# Mutating a nanobody against a mycobacterial MarR protein

The target is a Mycobacterium transcriptional regulator of the MarR family. The site studied here is largely helical, with an acidic patch, a short loop leading into a helix, and a stretch bearing exposed arginines.

Target sequence: MVVAMSGGGSPGKQLADDLRDALVQTSFALMAVLTEVAAEHDLSLTQLRVLGIMRDREPTMGELASYTGLERSTVSGLIERAAARGLVVKTADENDGRAVRVNLTTGARRLERETTKAIEQRIAPMLGRLSTREQQRLAALLSKTLER

The starting binder was a 126-residue nanobody (VHH): QVQLVESGGGLVQAGGSLRLSCAASGNIYSFNEYGWYRQTPGSQRELVATIIFNPRTKAGNTNYVDSVKGRFTISGDNAKNTVYLQMSSLKPEDTAVYYCNLFVENPYTFAAYDYWGQGTQVTVSS

Computed backbone of the complex, before any changes:
Amino acid sequence: MVVAMSGGGSPGKQLADDLRDALVQTSFALMAVLTEVAAEHDLSLTQLRVLGIMRDREPTMGELASYTGLERSTVSGLIERAAARGLVVKTADENDGRAVRVNLTTGARRLERETTKAIEQRIAPMLGRLSTREQQRLAALLSKTLER
Amino acid sequence: QVQLVESGGGLVQAGGSLRLSCAASGNIYSFNEYGWYRQTPGSQRELVATIIFNPRTKAGNTNYVDSVKGRFTISGDNAKNTVYLQMSSLKPEDTAVYYCNLFVENPYTFAAYDYWGQGTQVTVSS
Repeated sequence: MVVAMSGGGSPGKQLADDLRDALVQTSFALMAVLTEVAAEHDLSLTQLRVLGIMRDREPTMGELASYTGLERSTVSGLIERAAARGLVVKTADENDGRAVRVNLTTGARRLERETTKAIEQRIAPMLGRLSTREQQRLAALLSKTLER
Repeated sequence: QVQLVESGGGLVQAGGSLRLSCAASGNIYSFNEYGWYRQTPGSQRELVATIIFNPRTKAGNTNYVDSVKGRFTISGDNAKNTVYLQMSSLKPEDTAVYYCNLFVENPYTFAAYDYWGQGTQVTVSS
């Protein structure tokens, strides 16, 4: 009579609850890291995310809205302020002169590298609790859950 | 959600001063960015000044467009969710509707929004 007297429910439900709680708690820990790193560089979390998206892309304003899930007006304001800070440049799309493409400046690419390194350094202690094999297995499992 | 209430616009003679205020209410997170924009008829809205409040700095980090540097000062009281635009040495070219903007994001959902005030008219006569 393992399940009813423990107050935790059935074994399968307890595992599902434990997994959900672990994922949620991990996500809050990672969000705290991302938010802190963004603030160190006078970036919102959204601006930090946009730097990452643009690392290897030159999106149009519409593509950036789609990637972020943000409304077009929000993306437009974010890009205008980023341009005033010297982080991005807007150019006409060669294939559609009415579209505007956005690209990182050299300084913004350095900032993206610095923030990526800062994130890695802050998560290293959490990952260091795992052996190399555990880290490899975790990465494989997470990739599998995010597979599209 | 967030609401912005602007005040302080009006008519002033060239060389004069005005102070605009923008009070924000609602869910405002610890990192936020306010902006003042202005718009003349027939033109697109243009950025004037920004202030970023950051948990690591108390005074806010400011940025200005060249046309107002040395004449306009953006400041704020993040504890009161209020920002100001002190405008000095006003010129007829500064005549416009001035809008307050606030960028907010929810760090838990990644939802982010720009909020806009209704605008306040500034008219600088010669």

Residues are numbered sequentially along each chain, not by an antibody scheme. All structures and binding outcomes were computed, and nothing was measured. Each step mutated the best design so far, called the reference, and was compared with it.

## Step 1: A to G at position 112

With A to G at position 112, the variant was predicted to perform on par with the reference. The binder's A112, in CDR3, only grazed the target's T46, L70 and T74, and glycine made no lasting contact. The methyl group apparently contributed little. The reference was unchanged.

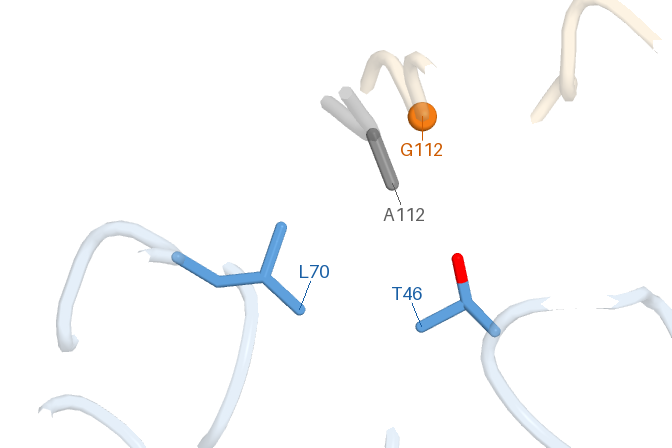
A to G at position 112 beside target T46 and L70, with the old side chain gray, the new one orange and target residues blue. Dashes in these pictures mark polar contacts in a single prediction; only those that persist from model to model count as bonds in the text.

## Step 2: I to E at position 52

Changing I to E at position 52 was predicted to loosen binding greatly. In CDR2, I52 lay lightly against the target's D42 and R85, and the variant could not be placed reliably on the target. A carboxylate could have paired with R85, but repulsion from D42 or the cost of shielding a charge from water may have outweighed that. The mutation was dropped.

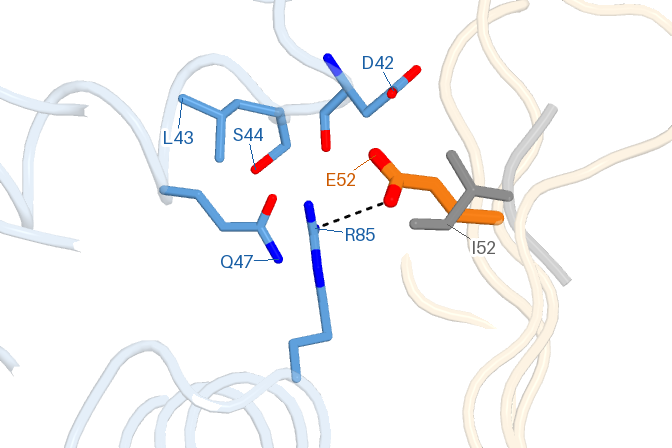
I to E at position 52, with target D42, L43, S44, Q47 and R85.

## Step 3: E to S at position 105

For E to S at position 105, the prediction was, in short, far worse. The binder's E105, in CDR3, rested against target S44, L45 and T46, with hydrogen bonds to T46 and to the backbone of L45 and T46. Those residues begin a helix, where free backbone NH groups typically welcome a carboxylate. Serine, short and uncharged, probably could not fill that role, and no convincing complex emerged. E105 stayed.

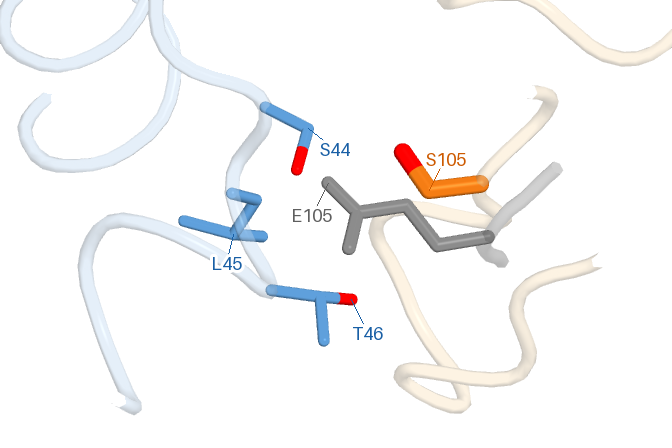
E to S at position 105, with target S44, L45 and T46.

## Step 4: R to G at position 56

With R to G at position 56, the binding outlook was likely neutral. This CDR2 arginine formed salt bridges with the target's E36 and E40, but also sat near the like charge of target R122. Glycine gave up all of this. Exposed salt bridges often yield little net gain, and the nearby repulsion may have offset these further. The reference kept R56.

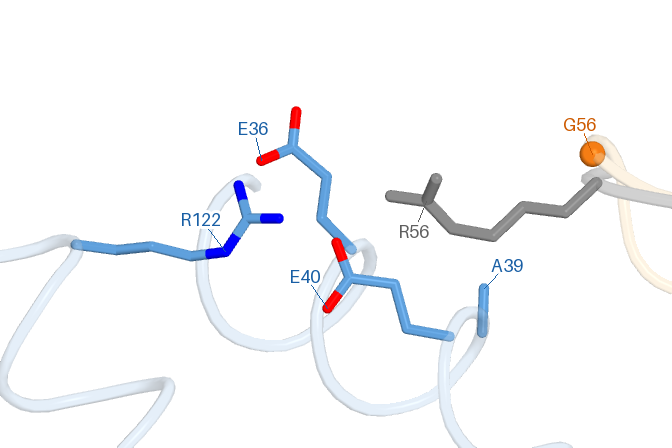
R to G at position 56, with target E36, A39, E40 and R122.

## Step 5: N to E at position 101 and F to E at position 103

Between the reference and a variant with N to E at position 101 and F to E at position 103, the predicted better binder was the reference, by far. In CDR3, N101 brushed the target's R81 and F103 leaned on target L78. The variant had no dependable binding pose. Trading a hydrophobic contact for charge, near the binder's already acidic E33, E105 and D114, was a plausible cause, but neither mutation could be blamed alone. Both were discarded.

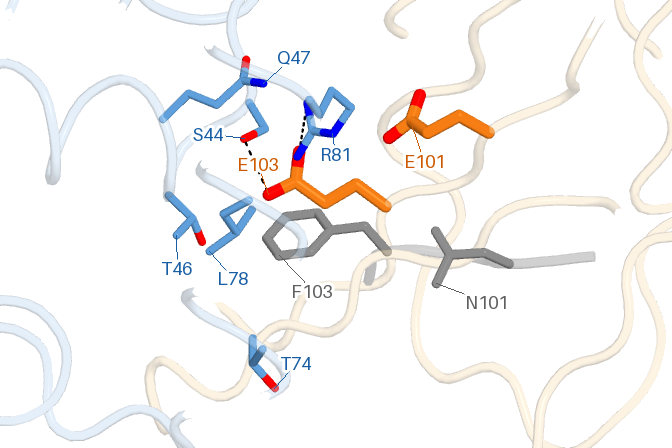
N to E at position 101 and F to E at position 103, with target S44, T46, Q47, T74, L78 and R81.

## Step 6: E to Q at position 105

The mutation E to Q at position 105 was computed to underperform the reference by a wide margin. Glutamine has nearly the shape of glutamate and can still form hydrogen bonds, yet the model found no trustworthy pose. This suggested that the bonds to target L45 and T46 depended on the charged carboxylate as well as on reach. E105 was retained.

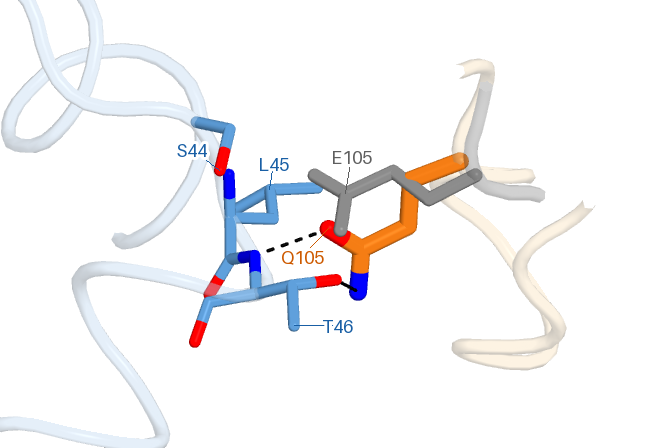
E to Q at position 105, with target S44, L45 and T46.

## Step 7: E to Y at position 105

The variant with E to Y at position 105 was predicted to perform worse than the reference, and its placement on the target was uncertain. Tyrosine offered a hydroxyl, but on a bulky, neutral ring that presumably could not reproduce glutamate's bonds to target L45 and T46. The drop was smaller than with serine or glutamine, for reasons the contacts did not reveal. The reference stood.

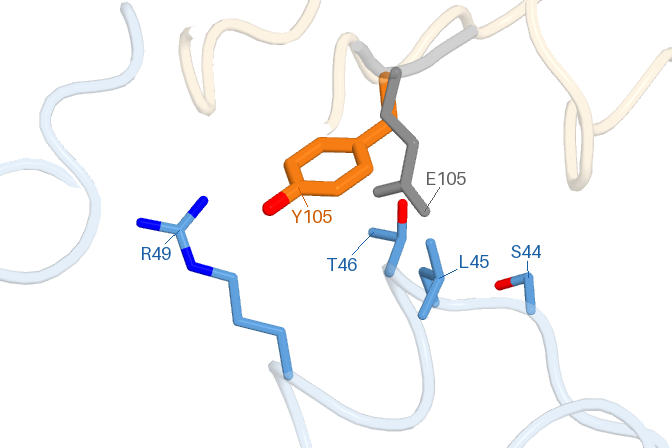
E to Y at position 105, with target S44, L45, T46 and R49.

## Step 8: Y to L at position 113 and D to G at position 114

With Y to L at position 113 and D to G at position 114, the nanobody was expected to bind much like the reference. CDR3 position 113 had no persistent target contact either way. Replacing D114 removed its contact with target T74 and its salt bridge to R81. The binder's T50 also left R81, while the backbone of its E33 gained a hydrogen bond to that arginine, perhaps compensating. Neither mutation was carried forward.

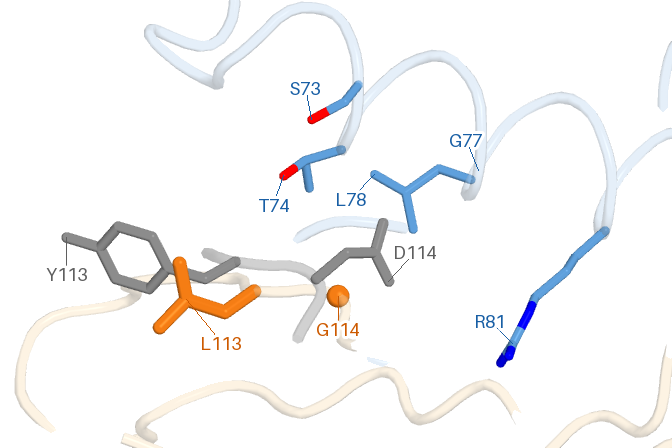
Y to L at position 113 and D to G at position 114, with target S73, T74, G77, L78 and R81.

## Step 9: P to V at position 55 and E to L at position 105

The computed verdict on P to V at position 55 with E to L at position 105 was much worse. P55, in CDR2, had only skimmed target A39, whereas E105 made hydrogen bonds that a leucine side chain cannot. No reliable complex was obtained. The earlier steps made the loss of E105 a likely cause, although the valine's effect was not separated. Both were dropped.

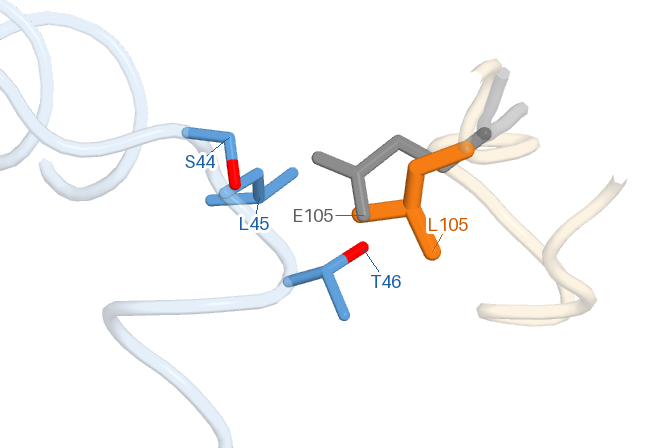
E to L at position 105, with target S44, L45 and T46.

## Step 10: R to Y at position 56

For R to Y at position 56, the binding outlook was likely positive. The salt bridges to target E36 and E40 disappeared, as did the close approach to R122, and the tyrosine lay against A39 and E40. Since glycine had been neutral, removing the charge was probably not enough. The gain more likely came from the ring covering the helix surface. This variant became the reference.

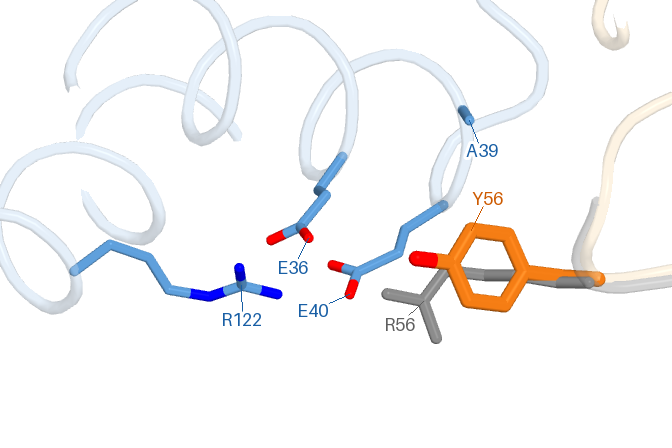
R to Y at position 56, with target E36, A39, E40 and R122.

## Step 11: F to Q at position 110

Of the reference and the variant with F to Q at position 110, the predicted better binder was the variant. In CDR3, F110 had nestled against the target's M31 and L45, whereas glutamine formed a hydrogen bond with target R49. Elsewhere, binder N61 lost packing on D42 and binder E105 lost packing on T46. An amide that can accept a bond from arginine seemed to suit this spot better than a ring. Q110 joined Y56 in the reference.

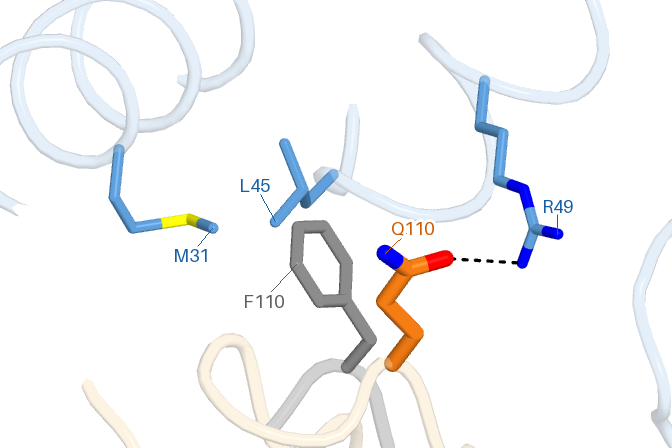
F to Q at position 110, with target M31, L45 and R49.

## Step 12: E to P at position 33

The mutation E to P at position 33 fell far short of the reference in the prediction. E33, in CDR1, had a salt bridge and packing with target R81 and a hydrogen bond to Q47. Proline only rested on S44. The binder's F31 also shifted from target L43 and S44 to T35, and binder L47 lost its backbone bond to E80. Both the missing charge and proline's constraint on the backbone may have mattered. E33 stayed.

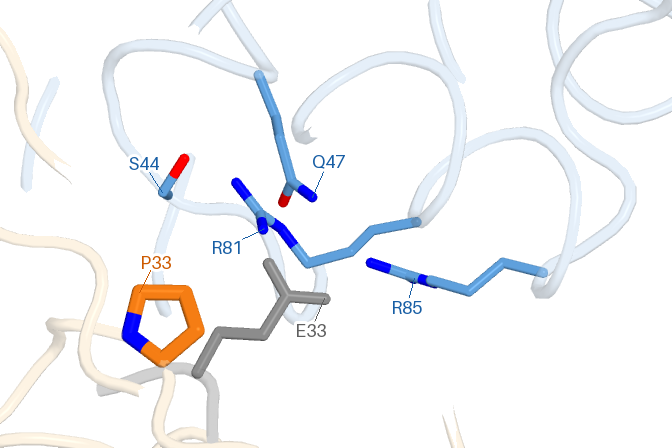
E to P at position 33, with target S44, Q47, R81 and R85.

## Step 13: P to N at position 107

With P to N at position 107, the variant was predicted to perform worse than the reference. Both residues made only glancing contact with target M31, T35 and L45, so local contacts did not explain it. Farther away, the binder's Y37 and N101 lost hydrogen bonds to R81, while its E105 gained one to S44. Proline may have helped hold CDR3 in shape, and it was kept.

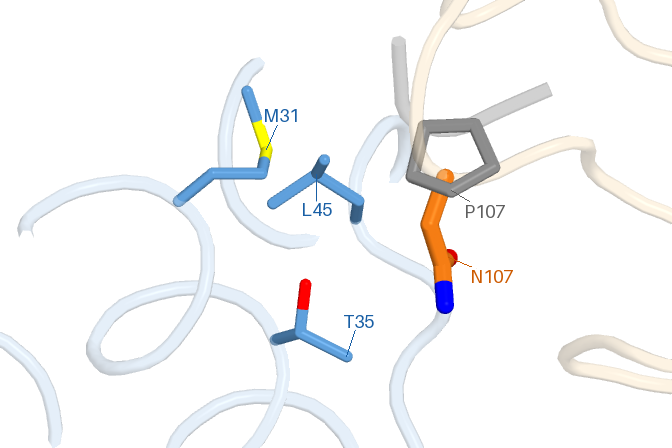
P to N at position 107, with target M31, T35 and L45.

## Step 14: Y to K at position 56 and P to Q at position 107

Combining Y to K at position 56 with P to Q at position 107 was predicted to make binding much looser. Lysine exchanged the ring's packing for salt bridges to target E36 and E40, and glutamine gained packing and a backbone hydrogen bond with target T35. However, the binder lost the bonds from Q110 to R49 and from N101 to R81, along with F103's contact with T46. The result fitted steps 10 and 13, but the cost could not be divided between the mutations. Neither was kept.

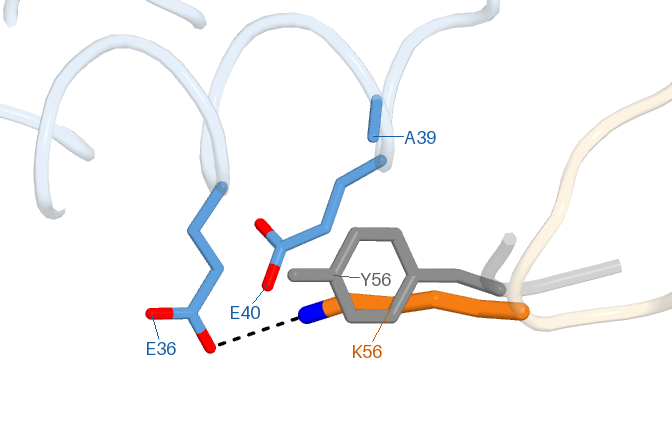
Y to K at position 56, with target E36, A39 and E40.

## Step 15: F to Y at position 31

In a word, the prediction for F to Y at position 31 was worse. This CDR1 phenylalanine sat against the target loop of D42, L43 and S44. Tyrosine added a hydrogen bond to the S44 backbone but no longer packed on D42. In CDR2, I52 lost contact with target R85 and Y56 with E40. Making room for the hydroxyl may have nudged the binder out of position. F31 remained.

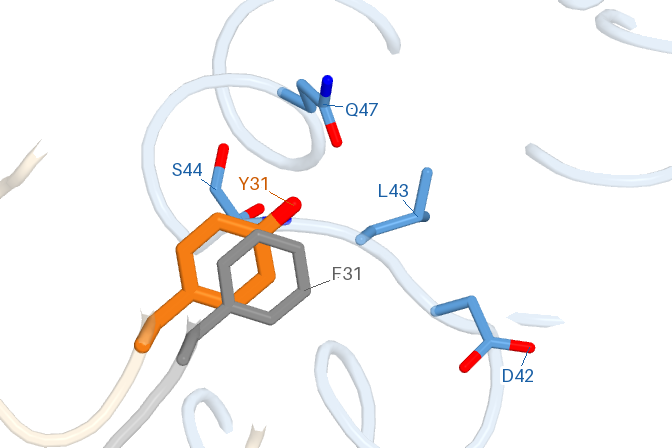
F to Y at position 31, with target D42, L43, S44 and Q47.

## Step 16: A to M at position 112

For A to M at position 112, the computed binding outlook was strongly negative. Methionine pressed against target T46, L70 and T74, which alanine had hardly reached. Meanwhile, the binder's N54 switched its backbone partner from A39 to E40, and its T50 and N101 lost contact with R81, though F103 gained it. Given that glycine was tolerated, the larger side chain probably acted as a wedge. The reference kept A112.

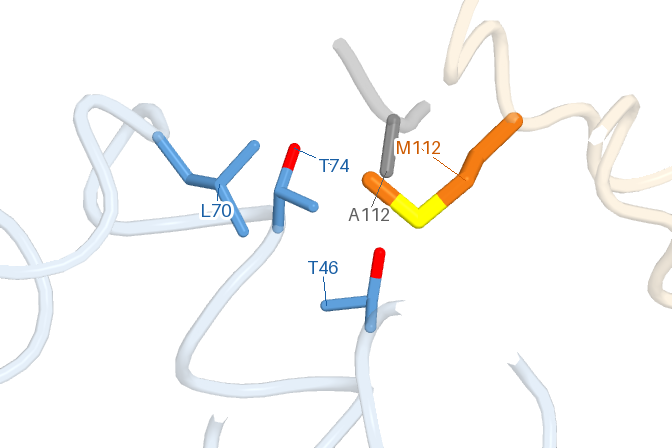
A to M at position 112, with target T46, L70 and T74.

## Step 17: E to I at position 105

Comparing E to I at position 105 with the reference, the prediction favored the reference by a large margin. Isoleucine's branched, nonpolar side chain could not replace the hydrogen bonds to target L45 and T46, and the complex could not be modelled with confidence. This again pointed to a need for the carboxylate, which stayed.

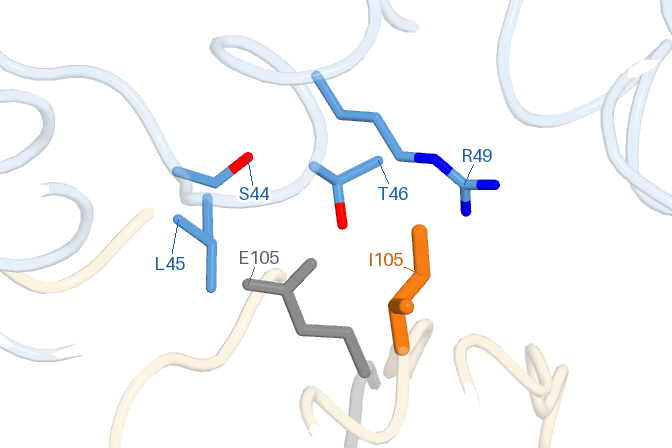
E to I at position 105, with target S44, L45, T46 and R49.

## Step 18: T to K at position 57 and N to T at position 101

The pair T to K at position 57 and N to T at position 101 was predicted to outperform the reference. In CDR2, T57 had scarcely met target D42, whereas lysine lay against it, formed a salt bridge with it and hydrogen-bonded to the E40 backbone. Binder N61 also regained packing on D42. In CDR3, T101 gave up the asparagine's bond to target R81. The lysine's contacts offered the likelier explanation, but neither mutation was tested alone. Both were carried forward.

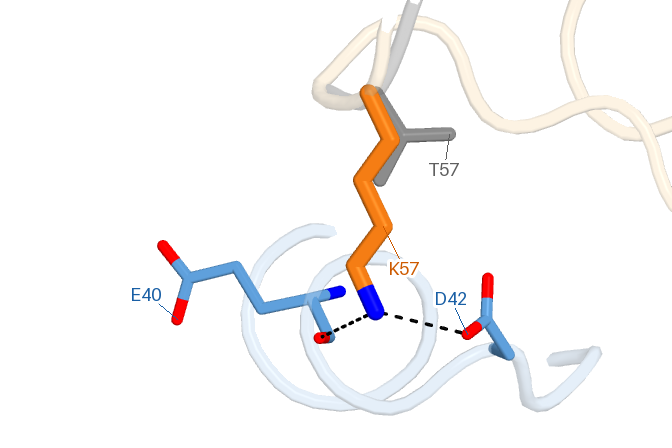
T to K at position 57, with target E40 and D42.

## The final design

The best design overall carried R to Y at position 56, T to K at position 57, N to T at position 101 and F to Q at position 110. It was predicted to bind far better than the start, with a confidently modelled interface.

Final sequence: QVQLVESGGGLVQAGGSLRLSCAASGNIYSFNEYGWYRQTPGSQRELVATIIFNPYKKAGNTNYVDSVKGRFTISGDNAKNTVYLQMSSLKPEDTAVYYCTLFVENPYTQAAYDYWGQGTQVTVSS

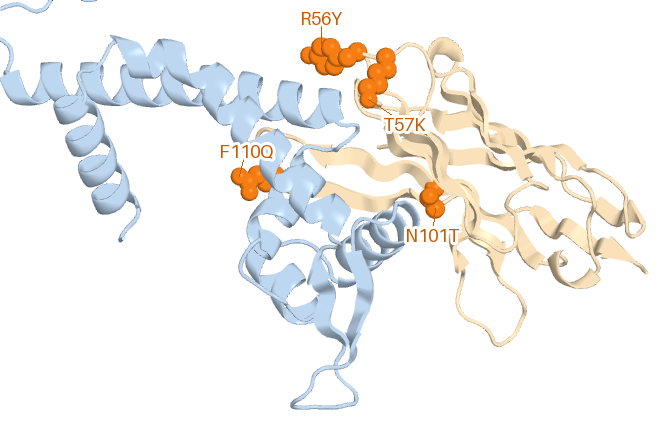
The whole final complex, with the target pale blue, the binder pale orange and the side chains that differ from the start as orange spheres.

## What the predictions favor against this target

Above all, the predictions favored glutamate at binder position 105, bonded to the helix start at target L45 and T46. Every replacement tried fared worse, even glutamine. They also favored E33 paired with target R81, which binder Y37, L47, T50 and D114 contacted too. The R81 bonds from positions 101 and 114 appeared dispensable, at least in the combinations tested.

Along the target's acidic patch, the preferred arrangement was a tyrosine at binder position 56 covering E36, A39 and E40, with a lysine at 57 reaching D42, though the lysine was tested only together with T101. Near target R49, a hydrogen-bonding glutamine at 110 was preferred to phenylalanine. Elsewhere, the predictions supported keeping F31 against the target's D42 to S44 loop, nonpolar I52 and F103, proline at 107 and a small residue at 112.

They argued against an acid at 52, paired acids at 101 and 103, proline at 33 and bulk at 112. A new local contact was not enough: Y31 and M112 each made one, yet both disturbed other parts of the interface and lowered predicted binding.